# Fitting a nanobody to a CRISPR-associated protein

How do you grip a surface where greasy and charged side chains sit side by side? Our target, a CRISPR-associated protein from Ignavibacteria, offers a site built from helices, strands and loops, with leucine, isoleucine and phenylalanine among glutamates and an arginine. Covering hydrocarbon generally pays, while stripping water from a charge has a cost.

Target sequence: MQKFLINYTNHPSNKWSVEQTEDALQQWTGIIDFAFPVIEPEWNREELETTFNNFLEEVKEMMACEGRELESADFLVMGDFRYTYYTVNRLKEMGLLVFSHAGRRNVVETDNKTISQFKFIRFVEYF

Starting nanobody: QVQLQESGGGLVQAGGSLRLSCAASGNKSALDLMGWYRQAPGKEREFVAAINIDGIRYYADSVKGRFTISRDNAKNTVYLQMNSLKPEDTAVYYCASILYGYWGQGTQVTVSS

Predicted starting complex, target first:
């Protein structure tokens, strides 16, 4: 069965490191980018709920056009804390797998500058 | 919509080489990340190699150093050069348009010991 990763983050898949892309391709046979929305500071539950429902409908429509069920999709979700929490809970209530990524940030100082380096380690399922 | 046509499979002795080809046509955005998956009998389909439109290459650990993926953007064709083949490489190899989940029908590669 073919499994898709819905990339619901502000990190488009074509900008992932080689290591992150190679790791994803071992788990998923398709990767589809959906830009994470801008969440306004004044929004509350109703606006978050509407935003999520619109996103979910868009995913369902895209999957149906390809003759696929929503259950063949896993989700990568990272962004605004409030909306991420809401989105992860909603998707998990539907029995879908939801991931973030884990990595290390190394700081290397030179005479002229400080360099911060992020190294992808793995995708991690939200519990 | 994407059409994928594979060729180059066959029987080879261990230590030998084969070159697979995949001619692709369709929506240009669907041809950005192209690659190969394989499925051995009784196993799950597994990633082998991929290449994007800019020529960045991705490999499974099990094939690094032995397989080389390349593409000819003018012909919309992706190639997999498989060297130092092992019996463990025996599988059906599928060409894929990875971002859109399109697959070819597969070509058999059999590596005899």
């Amino acid at each position: 069965m073919q499994k898709f990763l819905i990339n619901y983050t502000n990190h488009p898949s074509n900008k992932w490191s080689v290591e992150q892309t190679e790791d994803a391709l071992q788990q998923w046979t398709g990767i589809i980018d959906f830009a994470f929305p801008v969440i306004e500071p004044e929004w509350n539950r109703e606006e978050l709920e509407t935003t999520f429902n619109n996103f979910l409908e868009e995913v369902k429509e895209m999957m149906a056009c390809e003759g696929r069920e929503l259950e063949s999709a896993d989700f990568l979700v990272m962004g605004d804390f409030r909306y991420t929490y809401y989105t992860v809970n909603r998707l998990k209530e539907m029995g879908l797998l939801v991931f973030s990524h884990a990595g290390r940030r190394n700081v290397v100082e030179t005479d002229n500058k400080t360099i911060s380096q992020f190294k992808f380690i793995r995708f991690v399922e939200y519990f | 919509q994407v059409q994928l046509q594979e060729s180059g499979g066959g029987l080879v002795q261990a230590g030998g080489s084969l070159r697979l080809s995949c001619a692709a046509s369709g929506n240009k955005s669907a041809l950005d990340l192209m690659g190969w998956y394989r499925q051995a009998p009784g196993k799950e389909r597994e990633f082998v190699a991929a290449i994007n439109i800019d020529g960045i290459r991705y490999y499974a650990d099990s094939v690094k150093g032995r397989f080389t993926i390349s593409r000819d953007n003018a012909k919309n064709t992706v190639y997999l050069q498989m060297n130092s083949l092992k019996p463990e490489d025996t599988a059906v190899y599928y060409c894929a348009s990875i971002l859109y989940g399109y697959w070819g029908q597969g070509t058999q590669v059999t590596v005899s010991s």

Numbering runs sequentially along each chain, without an antibody scheme. Every mutation is in the nanobody, and each round is compared with the parent, the best design so far. However plausible they look, all structures and binding effects here are computed, not measured.

## Round 1: Y58W and Y59R

Q: Is binding preserved, improved or reduced following Y58W and Y59R?

A: Sharply reduced, the prediction says. In CDR2, W58 keeps tyrosine's contacts with target V18, T21 and E22, reaches L25 and hydrogen-bonds to V18's backbone. However, the backbone hydrogen bonds from nanobody position 59 to target E22 and from nanobody G101 to target Q2 disappear. Neither mutation can be blamed alone.

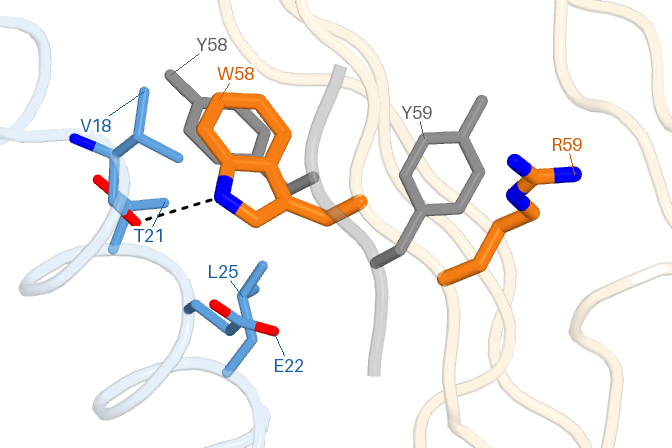
Y58W and Y59R, with old side chains in gray, new ones in orange, and target V18, T21, E22 and L25 in blue. The close-ups each come from a single predicted structure, whose polar contacts are dashed; some don't hold up in repeat predictions, and the text doesn't count them.

## Round 2: Y58W and I98L

Q: Are Y58W and I98L bad news for binding?

A: Yes, predicted binding suffers badly. The parent's Y58 lies along a target helix, and its I98, in CDR3, meets target L25. The variant cannot be placed reliably, so its contacts are unknown.

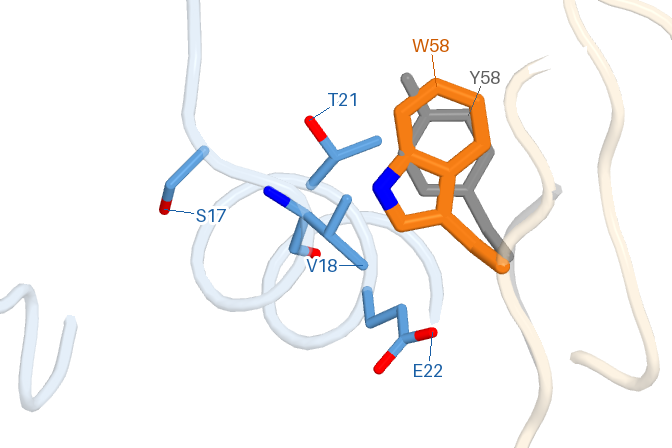
Y58W overlaid on the parent's pose, beside target V18, T21 and E22.

## Round 3: Y59N

Q: How's binding affected by Y59N?

A: It isn't, really, in the model. Position 59 hydrogen-bonds to target E22 through its backbone, which asparagine also does, so the ring seems dispensable. The parent stays.

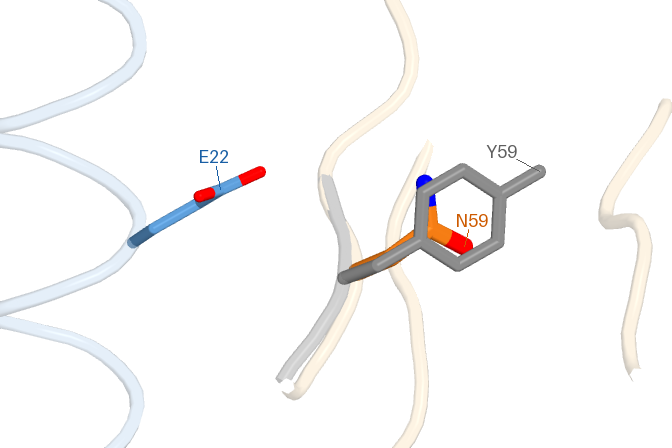
Y59N beside target E22.

## Round 4: A50Y and I98N

Q: Do A50Y and I98N preserve, improve or reduce binding?

A: They greatly reduce predicted binding, and no trustworthy pose emerges. The parent's A50, in CDR2, grazes target L25, while its I98 rests against that leucine. A bulky ring might crowd this spot, and a polar amide might suit it poorly.

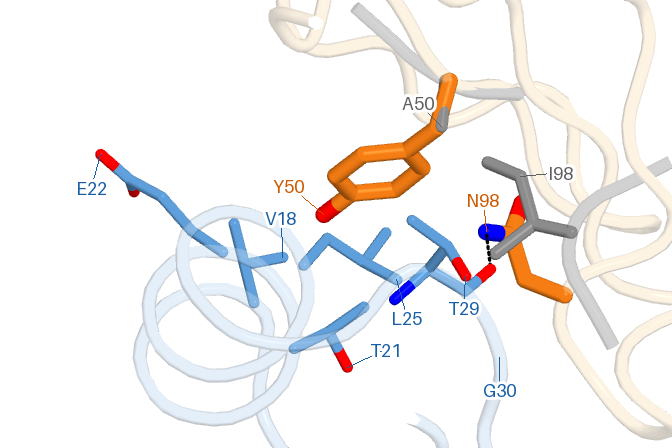
A50Y and I98N with target residues including L25, T29 and G30.

## Round 5: Y59T and G101S

Q: Honestly, do Y59T and G101S spell trouble?

A: Yes, modelled binding suffers. T59 keeps the backbone bond to target E22. In CDR3, S101 still bonds to target R68 but lets go of Q2, and nanobody Y100 loses its bond to R68. Serine may disturb the loop, though it isn't tested alone.

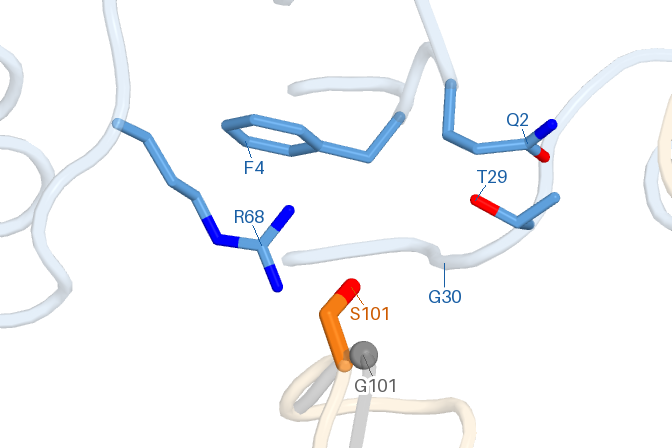
G101S near target Q2, F4 and R68.

## Round 6: Y59F and L99N

Q: How's binding affected by Y59F and L99N?

A: Positively, by prediction, and both join the parent. F59 retains the backbone bond to target E22. Where L99 leaned on target I31, N99 only brushes I31 and I32. Nanobody I98 gains contact with target G30, while the nanobody's Y100 and G101 lose backbone bonds to target R68 and Q2, respectively. These contacts don't readily explain the gain.

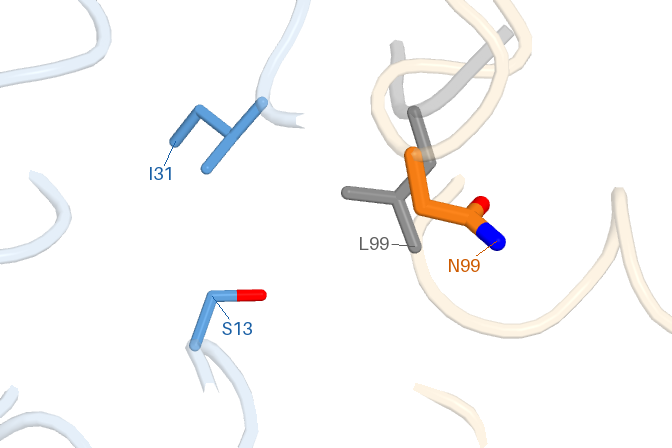
L99N beside target S13 and I31.

## Round 7: I98A

Q: Is binding preserved, improved or reduced following I98A?

A: Reduced, in the model. Alanine keeps the parent's backbone-to-backbone hydrogen bond with target I31 but no longer reaches L25 or G30. Nanobody Y37 gains a bond to target L25's backbone, apparently too little to replace isoleucine's hydrophobic bulk.

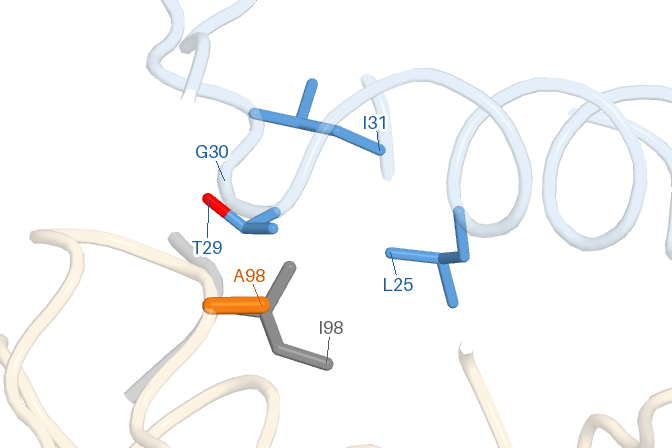
I98A with target L25, T29, G30 and I31.

## Round 8: I98V and N99L

Q: Are I98V and N99L bad news for binding?

A: Yes, it is expected to weaken. Valine, a carbon short of isoleucine, holds target L25 and the I31 backbone bond but loses G30. The restored L99 merely skims target S13, I31 and I32. As with alanine, an underfilled position 98 is a plausible cause.

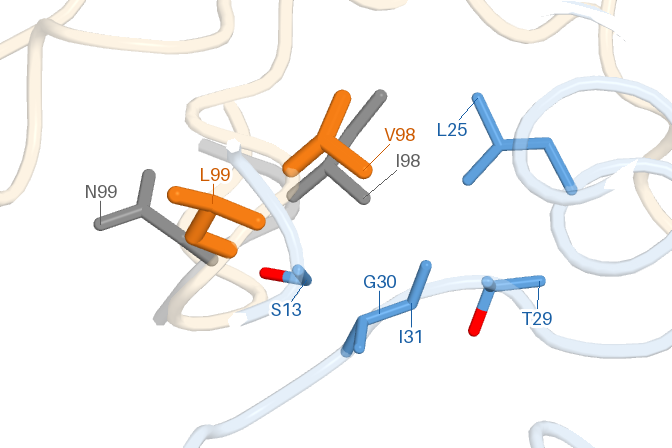
I98V and N99L near target S13, L25, G30 and I31.

## Round 9: R57E and Y100G

Q: How does binding respond to R57E and Y100G?

A: Positively, the model says, and both are carried forward. R57 had no stable partner, and E57 only grazes target E22. Y100 lightly touched target I32 and E66, while G100 brushes I32 and R68.

The benefit may be indirect: nanobody Y37 bonds to target L25's backbone, nanobody Y58 reaches that same leucine, and nanobody I98 settles against target I31. Neither mutation earns sole credit.

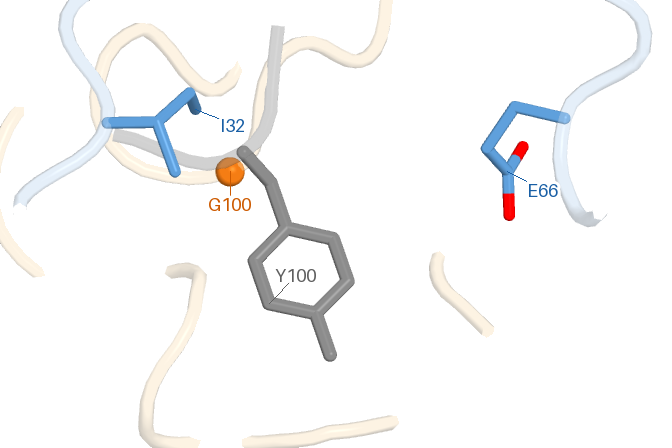
Y100G beside target I32 and E66.

## Round 10: Y58V and I98R

Q: Is binding preserved, improved or reduced after Y58V and I98R?

A: Greatly reduced, by prediction, with no dependable pose. Valine probably covers less of the target helix than Y58 did, and arginine puts a charge where I98 met nonpolar target L25, G30 and I31. Either could hurt.

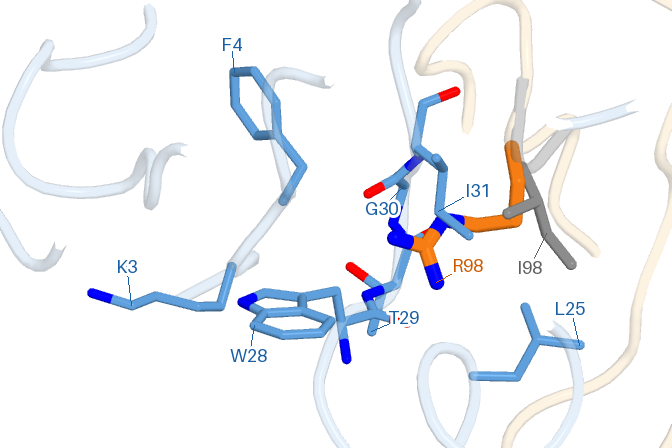
I98R overlaid on the parent's pose, near target L25, G30 and I31.

## Round 11: I56M and F59M

Q: Frankly, are I56M and F59M bad news?

A: No, the prediction is neutral, and neither is kept. In CDR2, M56 presses against target V18, which isoleucine hardly reached. Meanwhile, target E22 loses both its backbone bond from position 59 and its salt bridge with nanobody K64. Gain and loss may cancel.

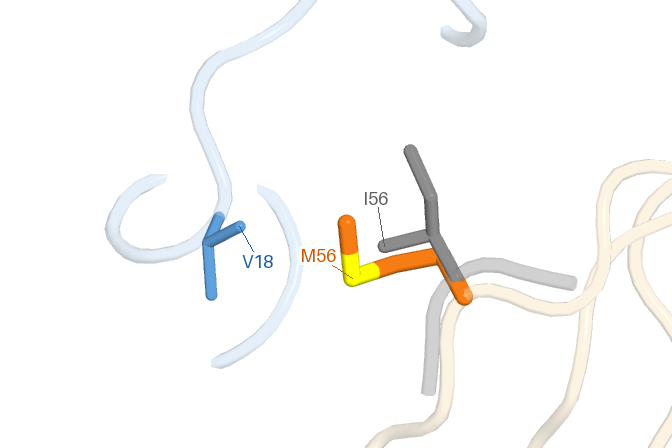
I56M beside target V18.

## Round 12: G101L

Q: How's binding affected by G101L?

A: Positively: predicted binding rises, and this becomes the parent. Glycine offered a backbone bond to target R68, whereas leucine nestles against target F4, G30 and I32. Covering this hydrophobic strand surface seems to outweigh losing that bond, along with the contacts of nanobody Y58, I98 and Y102 with target L25, I31 and E66, respectively.

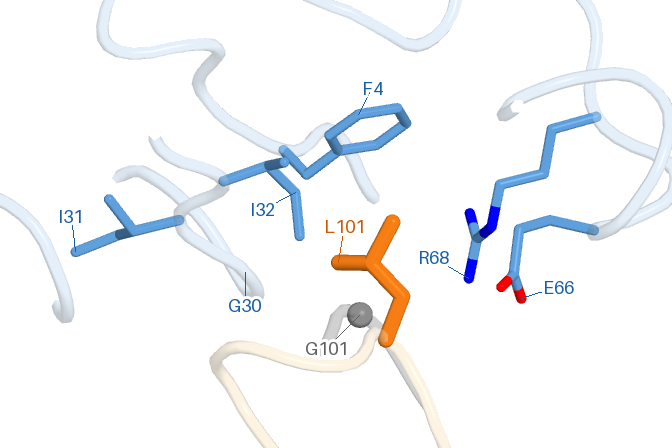
G101L with target F4, G30, I32 and R68.

## Round 13: I56L and L101D

Q: Do I56L and L101D preserve, improve or reduce binding?

A: They reduce it severely in the model. L56 sits more closely against target V18. D101 forms a salt bridge with target R68, but abandons F4, G30 and I32 and approaches negatively charged E66. Lost packing and repulsion are the likely culprits, though I56L could contribute.

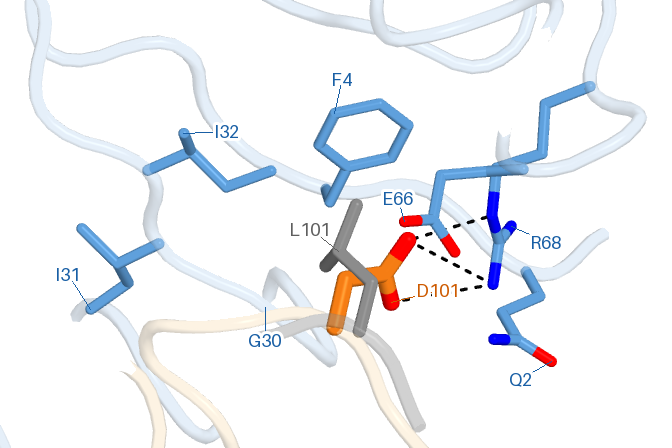
L101D near target F4, I32, E66 and R68.

## Round 14: G100E and L101I

Q: Do G100E and L101I spell trouble for binding?

A: Yes, computed binding suffers. E100 scarcely meets target I32. I101 keeps target F4 and I32 and adds a backbone bond to R68, but misses G30; nanobody Y102 regains target E66. Isoleucine's earlier branch may fit less well, or position 100 may prefer glycine's flexibility.

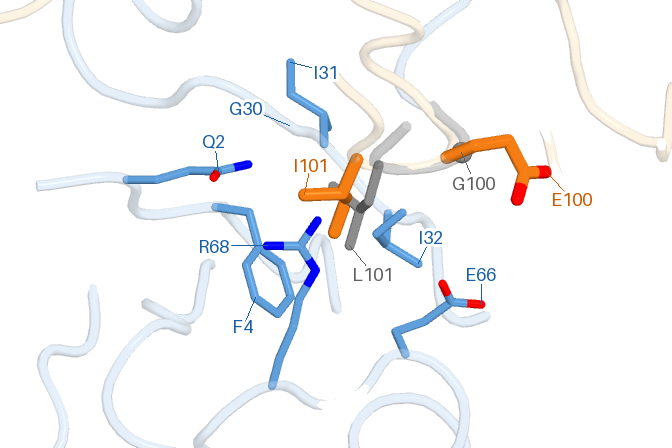
G100E and L101I near target F4, G30, I32 and R68.

## Round 15: Y58K and F59Y

Q: How's binding affected by Y58K and F59Y?

A: Very negatively, by prediction, and the pose is too uncertain to read. F59Y restores a residue that bonded to target E22 before. Suspicion therefore falls on swapping Y58's ring, which covered target V18, T21 and E22, for a flexible, charged lysine.

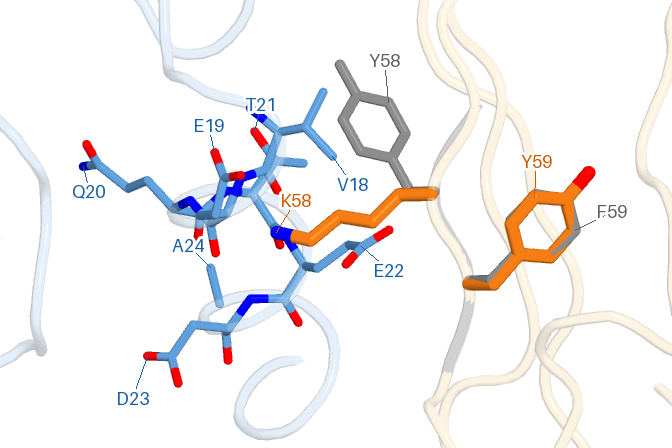
Y58K and F59Y overlaid on the parent's pose, beside target V18, T21 and E22.

## Round 16: Y58S and F59T

Q: Is binding preserved, improved or reduced following Y58S and F59T?

A: Much reduced, the model says. T59 keeps its backbone bond to target E22, but little S58 contacts only E22, giving up target V18 and T21. Nanobody D61 also comes near the like-charged E22. Poorer helix coverage and repulsion probably both matter.

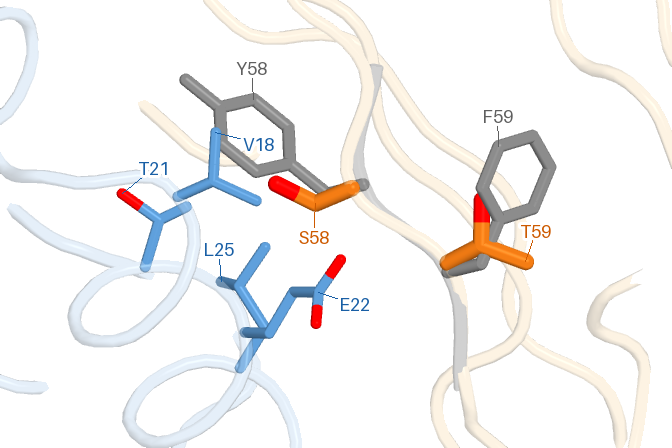
Y58S and F59T with target V18, T21, E22 and L25.

## Round 17: L101H

Q: Honestly, is L101H bad news?

A: Yes, predicted binding falls steeply. Histidine retains target F4, G30 and I32, and also touches and hydrogen-bonds to R68, so the contacts don't explain the drop. Perhaps burying a polar ring on this greasy patch costs more than the bond repays.

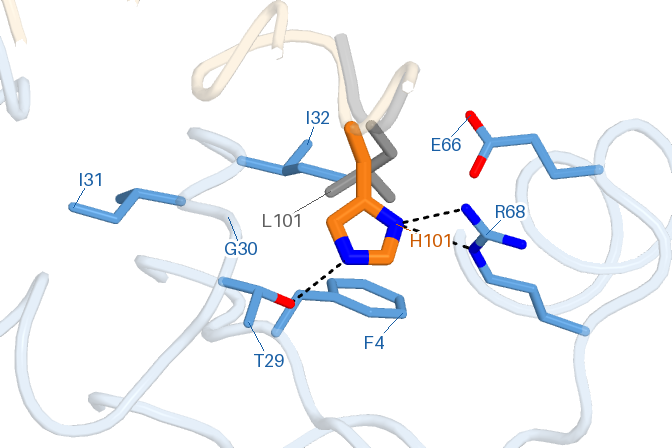
L101H near target F4, G30, I32 and R68.

## Round 18: E57T and L101G

Q: How does binding respond to E57T and L101G?

A: Negatively, in the model. T57 loses faint contacts with target V18 and E22, and G101 trades the hydrophobic patch for its old backbone bond to target R68. Nanobody Y58, I98 and W103 regain target L25, I31 and Q2, respectively, but apparently cannot make up for leucine.

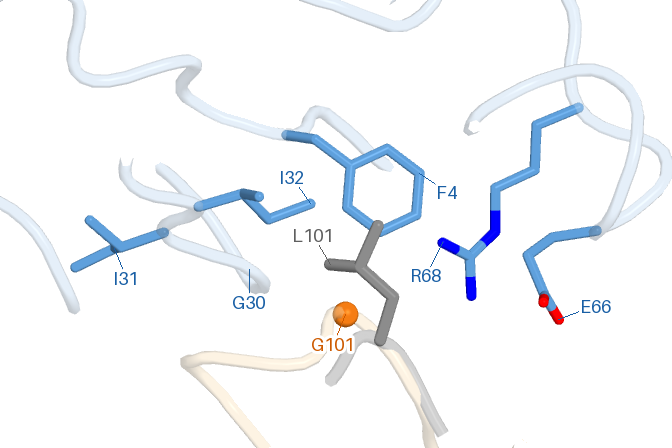
L101G with target F4, G30, I32 and R68.

## Round 19: Y58W and F59W

Q: Is binding preserved, improved or reduced after Y58W and F59W?

A: Reduced, by prediction. W58 again adds target L25 and a bond to V18's backbone, while W59 loses its backbone bond to target E22 and only grazes it. Adjacent tryptophans may be awkward to accommodate.

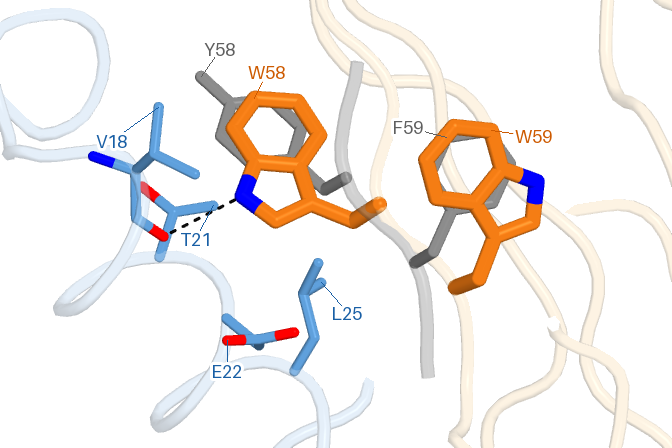
Y58W and F59W beside target V18, T21, E22 and L25.

## What this target wants

The best design is the one from round 12, carrying R57E, Y59F, L99N, Y100G and G101L. It is predicted to bind far better than the start, with a confidently modelled interface.

Final nanobody: QVQLQESGGGLVQAGGSLRLSCAASGNKSALDLMGWYRQAPGKEREFVAAINIDGIEYFADSVKGRFTISRDNAKNTVYLQMNSLKPEDTAVYYCASINGLYWGQGTQVTVSS

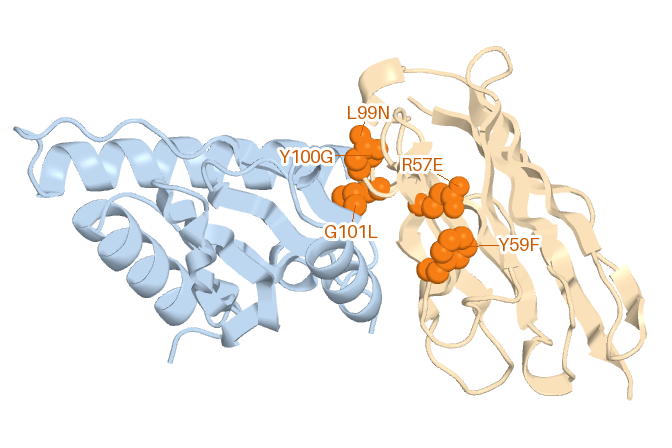
The final complex, with the target in pale blue, the nanobody in pale orange and side chains that differ from the start as orange spheres.

The predictions favor well-fitted hydrophobic side chains in CDR3. Isoleucine at 98 covers target L25 and G30 while its backbone pairs with I31, and leucine at 101 covers target F4, G30 and I32. Single mutations support both choices. In CDR2, they favor tyrosine at 58, against target V18, T21 and E22. Every replacement there fares worse, although each comes with another mutation.

The nanobody framework completes the modelled grip. Its Y37 bonds to target W28's backbone and touches T29, its R45 meets target Q2, its F47 rests on target L25, its W103 lies against target T29 and R68, and its K64 forms a salt bridge with target E22. Position 59 works through its backbone and need not be aromatic. Nanobody E57, N99 and G100 make little direct contact, and their individual worth is unresolved.

The predictions argue against shrinking 58 or 98, putting polar or charged groups at 98 or 101, and trading hydrophobic coverage for an acid near target E66. Here, an extra hydrogen bond or salt bridge looks like a poor substitute for a side chain that fits.